Reading mutations in a minibinder against the protease Prp

A tyrosine on a loop, the only aromatic residue in the site, marks one edge of a largely helical surface on the ribosomal processing cysteine protease Prp from an Acholeplasmataceae bacterium. The binder is a 67-residue miniprotein that meets this surface with two helices. All structures and effects here come from computation, and none from experiment.

Target sequence: MIRVTVKTYNQFIEEITVSGHANYAEAGYDIVCSAVSTAMYLSLGLIEKVCSKYDFQSNEDEAVMQLKIFETNDLTEMVLDNLVNSLEGISADYADYLQVKIVNRR

Starting binder: SPRSAFALLVIRSAIKFVEGLKEAVEKGLDDLPADDEEKREQYKLFIEILKESLKRLEIFEKYVRNQ

Computed backbone of the complex, before any changes:
């Protein structure tokens, strides 16, 4: 199962962490893993263009991708909201393979 | 082929992703104060980036579809 944790502060998204594997299909044919990775890397490329301070890390051995936002703005929030909506859409179609959890820090 | 069908699904999901974002930014631009020239310009530039991304994705989708 892929687990997505969205950490918010005052309704602003400050971090998105994606961990695990869907195990929907064999590597190279897993549409759930591919859809999640595509959404993450498209969002990262757009964040790079609109966000002044962010960090992205991945660890293949731990199967983890993490995007942190240190200075947000309206366009950054639109990209992140679109990412979360897309991941929730995938989760609705593949509920046994992808879970999205939103955690508010106040 | 199975690989072409898989590639089409991934490309089409990417197109939907960028289309959804472009629509959200266009609506946000419509809601911006008319005199906020700097922010309006930022939104317009981002919309052009999204349009160009869609154009490239659509060309690639057409290529894969014709395989």
């Amino acid at each position: 199962m892929i687990r997505v944790t969205v950490k918010t502060y005052n309704q602003f998204i400050e971090e998105i962490t994606v961990s695990g594997h869907a195990n929907y299909a064999e590597a190279g044919y897993d549409i759930v893993c591919s859809a999640v990775s595509t959404a993450m890397y498209l969002s990262l490329g757009l964040i790079e263009k609109v966000c002044s301070k962010y960090d992205f890390q991945s660890n293949e051995d731990e199967a983890v991708m993490q995007l942190k936002i240190f200075e947000t703005n309206d366009l950054t929030e639109m990209v992140l909201d679109n990412l979360v909506n897309s991941l929730e859409g995938i989760s609705a179609d593949y509920a046994d393979y992808l879970q999205v959890k939103i955690v508010n820090r106040r | 082929s199975p690989r072409s069908a898989f590639a089409l699904l991934v490309i089409r999901s990417a197109i939907k992703f960028v289309e959804g974002l472009k629509e959200a930014v266009e609506k946000g631009l419509d809601d911006l104060p008319a005199d906020d020239e700097e922010k309006r310009e930022q939104y317009k530039l981002f919309i052009e980036i999204l349009k160009e991304s869609l154009k490239r994705l659509e060309i690639f989708e057409k290529y894969v579809r014709n395989q």

Each trial mutates the parent, meaning the best design so far, and is compared with it.

Problem. What follows from mutating binder valine 25 to leucine in helix 1 and lysine 39 to tyrosine in helix 2?

Solution. Predicted affinity falls sharply. In the parent, Val25 rests against target Leu75 and Met78, and Lys39 forms a salt bridge with target Asp74. Tyrosine cannot supply that charge, but the mutant yields no reliable bound structure, and the two effects cannot be separated.

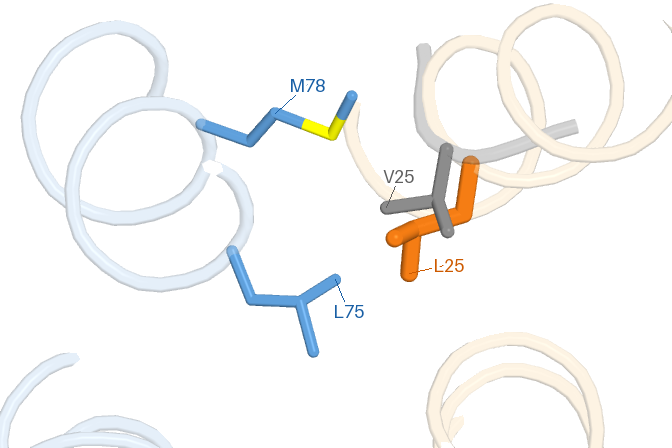
Valine 25 to leucine beside target Leu75 and Met78, with the old side chain gray, the new one orange and target residues blue. These views use one predicted model apiece and draw its polar contacts as dashes; some don't hold up in repeat predictions, and the text doesn't count them.

Problem. What does binder phenylalanine 46 to leucine do in helix 2?

Solution. The mutant is expected to be a much weaker binder. The ring spans target Leu46, Val50, Leu75 and Val79, whereas leucine reaches only Leu75. The smaller side chain probably leaves this hydrophobic patch underfilled.

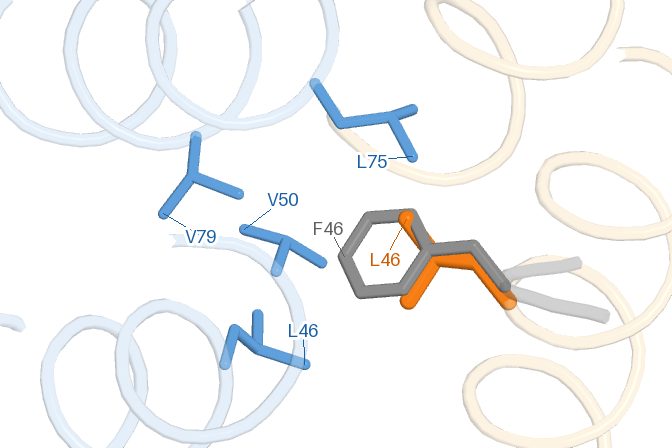
Phenylalanine 46 to leucine with target Leu46, Val50, Leu75 and Val79.

Problem. How does binder tyrosine 43 to histidine, also in helix 2, fare?

Solution. It is predicted to destabilize the complex greatly. Tyrosine covers target Leu75 and Met78. Histidine keeps only Leu75, and binder Val25 loses its own contact with that leucine. A smaller, more polar ring seems a poor cover for these greasy residues.

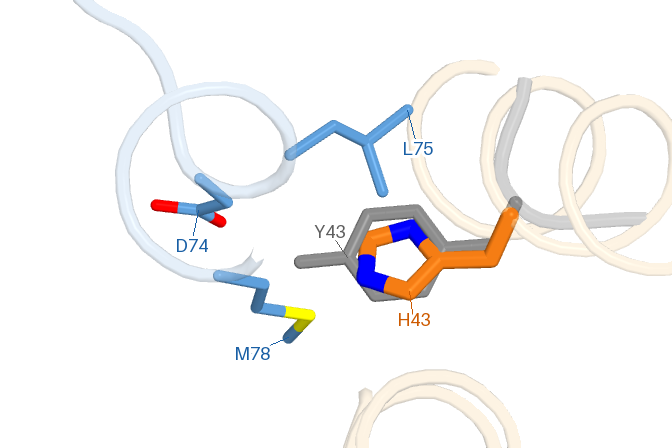
Tyrosine 43 to histidine with target Asp74, Leu75 and Met78.

Problem. What is the effect of binder arginine 3 to glutamate, early in helix 1?

Solution. The predicted effect is neutral. Arginine has no lasting contact with the target, and glutamate only grazes target Tyr29, so charge here appears to matter little.

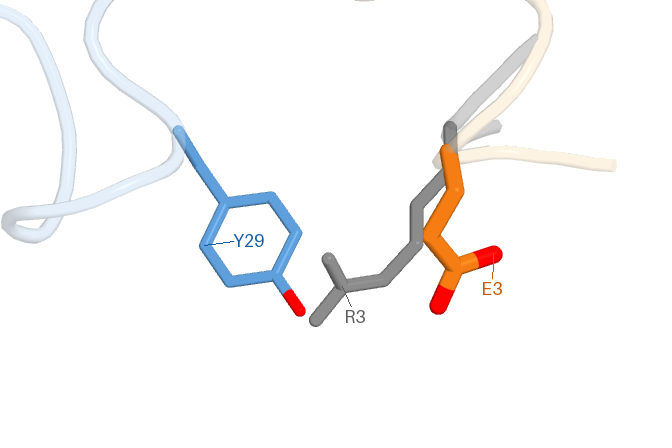
Arginine 3 to glutamate near target Tyr29.

Problem. What if binder arginine 3 to asparagine accompanies alanine 14 to methionine in helix 1?

Solution. Predicted affinity stays about level. Asn3 brushes target Tyr29, while Met14 settles against target Thr38 and Leu42, which alanine hardly reaches. The added packing brings the pair no evident gain.

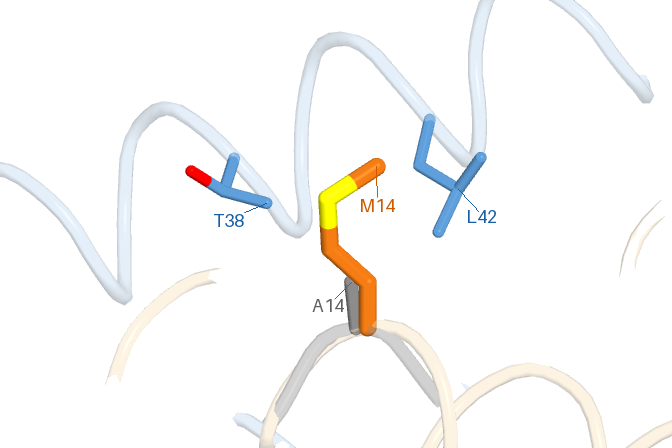
Alanine 14 to methionine with target Thr38 and Leu42.

Problem. How does binder leucine 50 to alanine in helix 2 compare?

Solution. The predicted effect is strongly negative. Leucine lies against target Leu46, and alanine is too short to hold that contact. Binder Phe17 also loses target Ala39, suggesting that the bulk at position 50 helps seat the other helix.

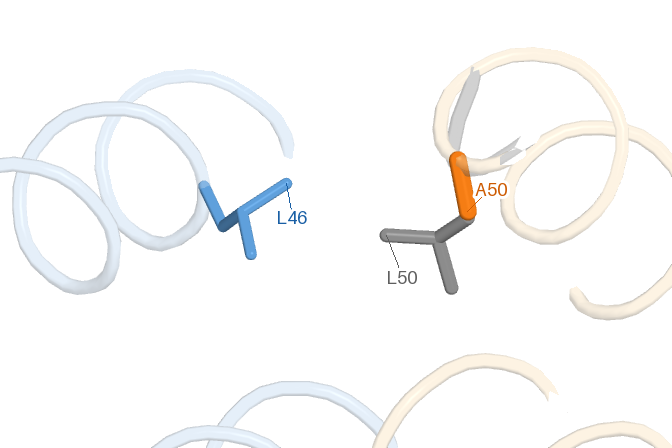
Leucine 50 to alanine beside target Leu46.

Problem. What comes of binder phenylalanine 17 to arginine in helix 1 with tyrosine 43 to aspartate?

Solution. A far weaker binder is expected. Phe17 nestles among target Ala39, Leu42, Ser43, Asn82, Leu83 and Ser86. Arginine keeps Ser86 and a backbone hydrogen bond to Asn82, and adds hydrogen bonds to Ser43, Asn82 and the Ala39 backbone, but gives up both leucines. Asp43 loses target Met78 and scarcely meets Leu75. Putting charges on hydrophobic surfaces is the likely cost, though each mutation's share is unknown.

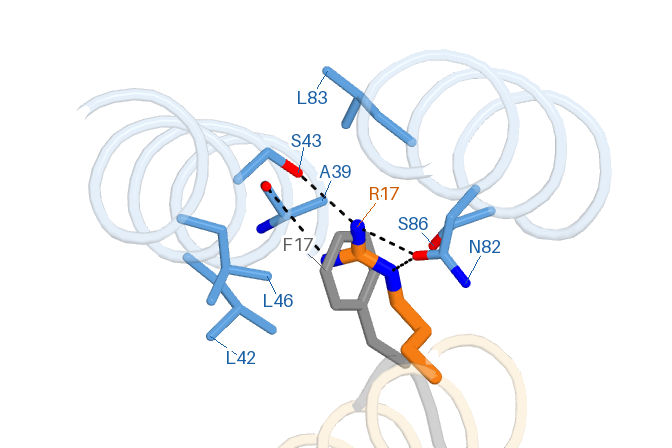
Phenylalanine 17 to arginine among target Ala39, Leu42, Ser43, Asn82, Leu83 and Ser86.

Problem. What happens with binder phenylalanine 46 to tryptophan and isoleucine 49 to leucine in helix 2?

Solution. Predicted affinity drops steeply. Tryptophan keeps target Leu46, Val50 and Leu75 but trades Val79 for Lys49. Leu49 retains little of isoleucine's packing on that lysine, while binder Gln42 gains target Leu75. The larger ring may fit poorly, but either mutation could be responsible.

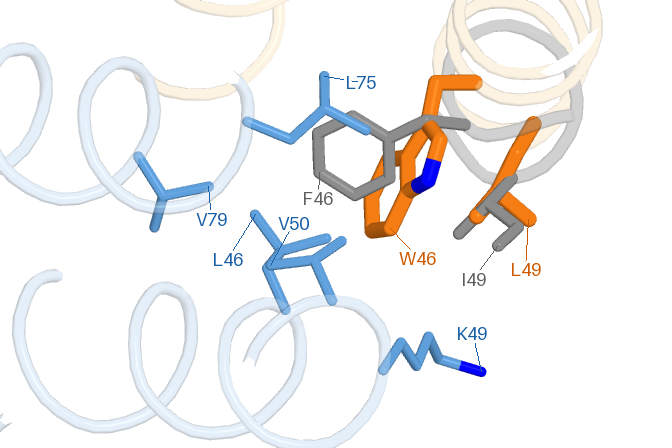
Phenylalanine 46 to tryptophan and isoleucine 49 to leucine with target Leu46, Lys49, Val50, Leu75 and Val79.

Problem. What does binder arginine 3 to leucine do?

Solution. Predicted affinity is essentially unchanged. Unlike arginine, leucine packs against target Tyr29, but a contact at the rim may bury too little surface to matter.

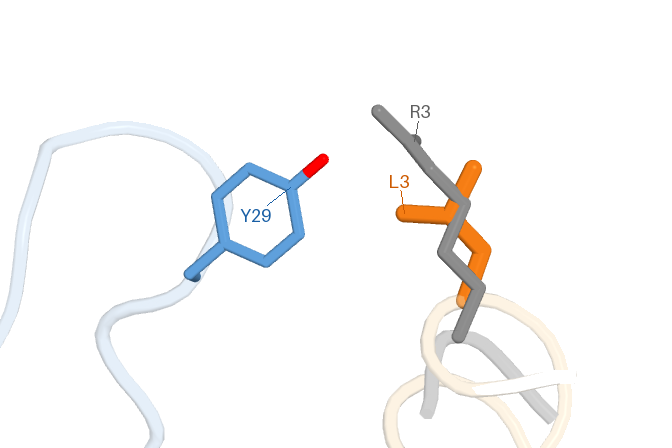
Arginine 3 to leucine near target Tyr29.

Problem. How does binder leucine 50 to isoleucine fare?

Solution. The complex is predicted to be about as stable as before. Isoleucine loosens the contact with target Leu46, but binder Leu21 picks that residue up. Leu21 in turn loses target Met78, and binder Val25 loses target Leu75. Isoleucine seems to preserve enough bulk, which alanine lacks, for workable repacking.

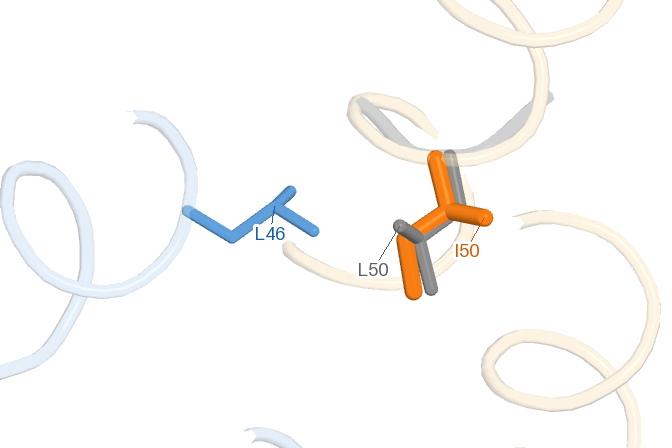
Leucine 50 to isoleucine beside target Leu46.

Problem. What is the effect of binder isoleucine 49 to proline?

Solution. It is predicted to destabilize the complex severely. Packing on target Lys49 disappears, although binder Gln42 gains target Leu75. Proline lacks the backbone NH that a helix needs for hydrogen bonding, so it may also distort helix 2.

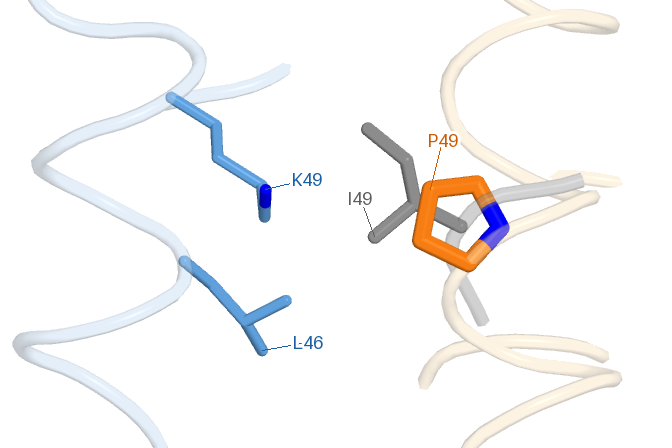
Isoleucine 49 to proline near target Leu46 and Lys49.

Problem. What follows from binder valine 10 to isoleucine in helix 1 with tyrosine 43 to tryptophan?

Solution. Predicted affinity falls. Valine only skims target Ser34 and Thr38, while isoleucine packs against both and Ile31. Tryptophan adds target Asp74 to Leu75 and Met78. Binder Lys39 gains packing on Asp74, and binder Gln42 on Leu75. These added contacts do not explain the decline.

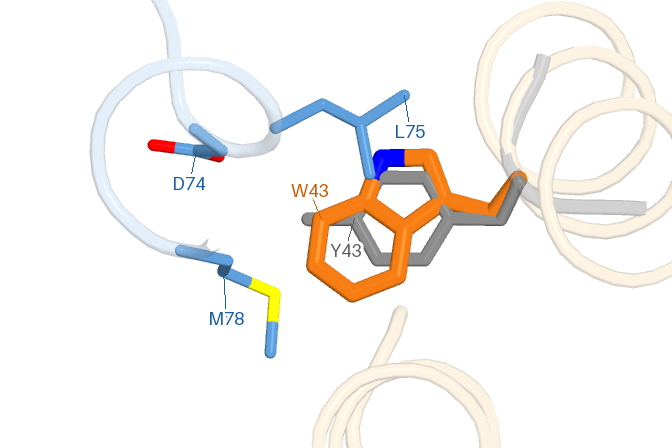
Tyrosine 43 to tryptophan with target Asp74, Leu75 and Met78.

Problem. How does binder phenylalanine 6 to methionine in helix 1 compare?

Solution. The predicted effect is negligible. Methionine keeps target Tyr29 and Ile31, loses Asp30 and Ser34, and gains Gly28. Binder Pro2 and Val10 now pack against target Tyr29 and Thr38, respectively, which may compensate.

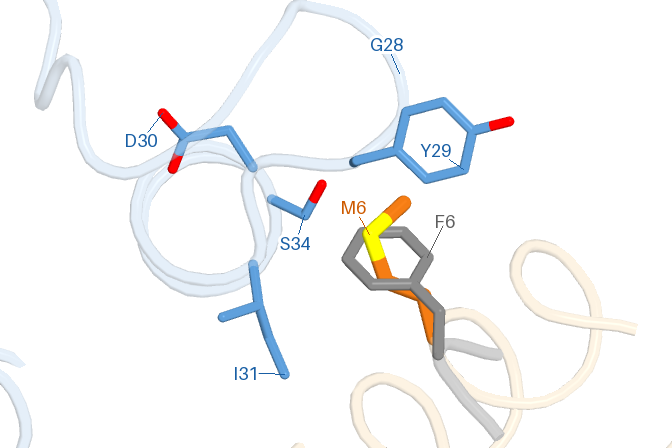
Phenylalanine 6 to methionine with target Gly28, Tyr29, Asp30, Ile31 and Ser34.

Problem. What comes of binder valine 10 to isoleucine with alanine 24 to serine in helix 1?

Solution. This design is expected to be a stronger binder, and it becomes the parent with both mutations. Ile10 again packs against target Ile31, Ser34 and Thr38, while serine, like alanine, only grazes target Met78. Isoleucine's extra carbon is a plausible source of the gain, which would implicate Trp43 in the earlier decline, but neither mutation here is tested alone.

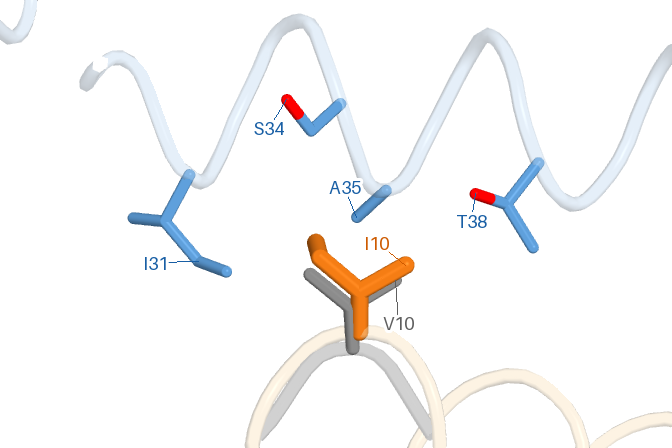
Valine 10 to isoleucine with target Ile31, Ser34, Ala35 and Thr38.

Problem. What happens with binder tyrosine 43 to arginine and isoleucine 49 to arginine?

Solution. The predicted effect is heavily negative. No dependable bound structure emerges to replace the parent's packing on target Leu75, Met78 and Lys49. One arginine would face hydrophobic residues and the other a like charge, so either might be at fault.

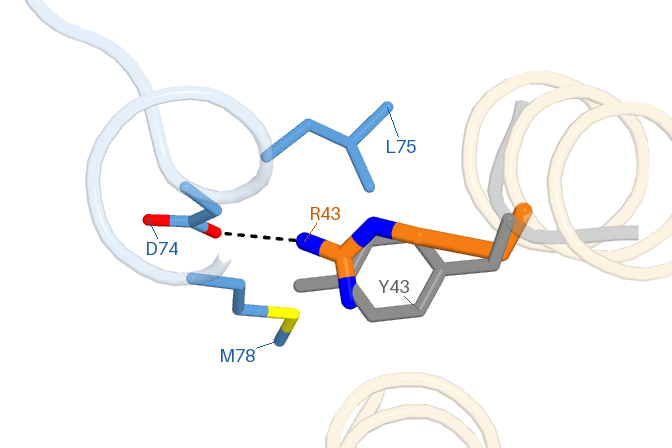
Tyrosine 43 to arginine near target Asp74, Leu75 and Met78.

Problem. What does binder isoleucine 10 to phenylalanine do?

Solution. A weaker binder is expected. The ring keeps target Thr38 but loses Ile31 and Ser34, and binder Leu9 also loses Ile31. This spot appears to suit a compact, branched side chain better than a broad ring.

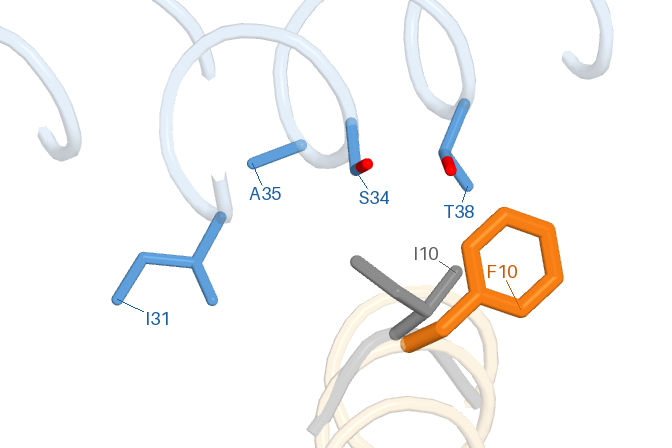
Isoleucine 10 to phenylalanine with target Ile31, Ser34, Ala35 and Thr38.

Problem. How does binder glycine 20 to asparagine in helix 1 fare?

Solution. Predicted affinity rises, and this mutant becomes the parent. Both residues make only glancing contact with target Asn82, so contacts do not account for the gain. Replacing flexible glycine may steady the helix.

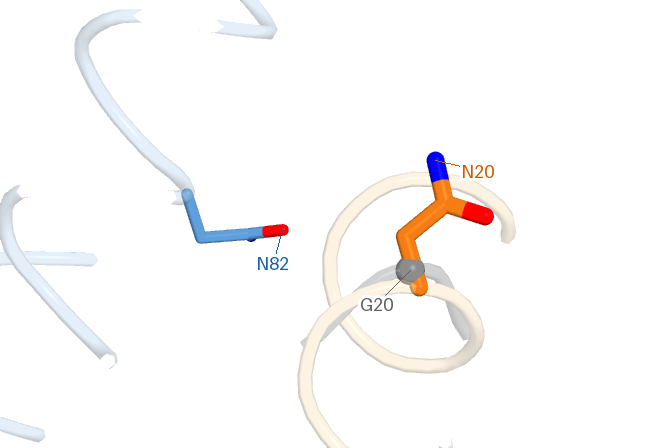
Glycine 20 to asparagine near target Asn82.

Problem. What follows from binder tyrosine 43 to tryptophan with phenylalanine 46 to tyrosine?

Solution. The pair is predicted to destabilize the complex. Trp43 again adds target Asp74. Tyr46 keeps target Val50, Leu75 and Val79 but swaps packing on target Leu46 for a hydrogen bond to its backbone. Binder Leu50 loses that leucine too, while binder Val18 and Gln42 gain target Leu42 and Leu75, respectively. The hydroxyl may disturb the patch, though Trp43 could equally be the cause.

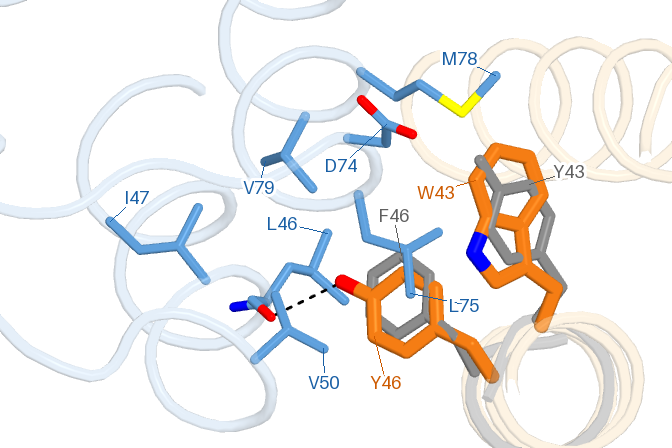
Phenylalanine 46 to tyrosine and tyrosine 43 to tryptophan with target Leu46, Val50, Asp74, Leu75, Met78 and Val79.

The best design carries valine 10 to isoleucine, glycine 20 to asparagine and alanine 24 to serine. Its interface is modelled with confidence, and it is expected to bind much more strongly than the starting design.

Final binder: SPRSAFALLIIRSAIKFVENLKESVEKGLDDLPADDEEKREQYKLFIEILKESLKRLEIFEKYVRNQ

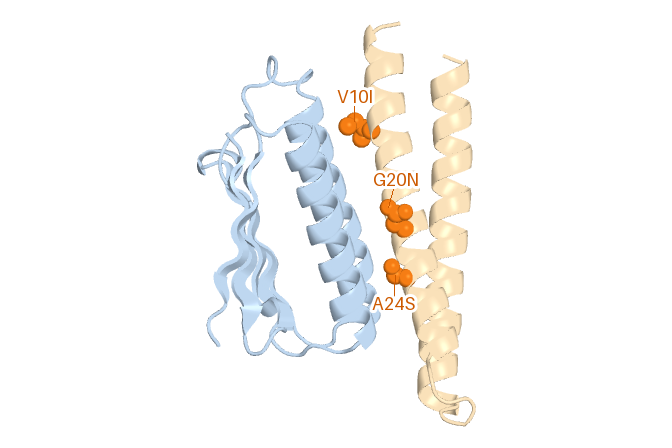
The final complex, with the target pale blue, the binder pale orange and side chains that differ from the start as orange spheres.

Against this target, the predictions favor well-fitted hydrophobic side chains on both binder helices. In helix 1, Ile10 meets target Ile31, Ser34, Ala35 and Thr38, Phe17 sits between target Leu42 and Leu83, and Leu21 and Val25 cover the area around target Met78. Asparagine is preferred to glycine at binder position 20. Near target Tyr29, binder position 6 accepts phenylalanine or methionine, and position 3 tolerates varied chemistry.

In helix 2, the predictions favor Tyr43 over target Leu75 and Met78, Phe46 across target Leu46, Val50, Leu75 and Val79, Ile49 against target Lys49, and leucine or isoleucine at position 50. Binder Lys39 keeps its salt bridge to target Asp74. The predictions argue against smaller side chains at binder positions 43, 46 and 50, phenylalanine at 10 and proline at 49. Less certainly, since these come only in pairs, they disfavor charges at 17, 43 and 49 and larger rings at 43 and 46.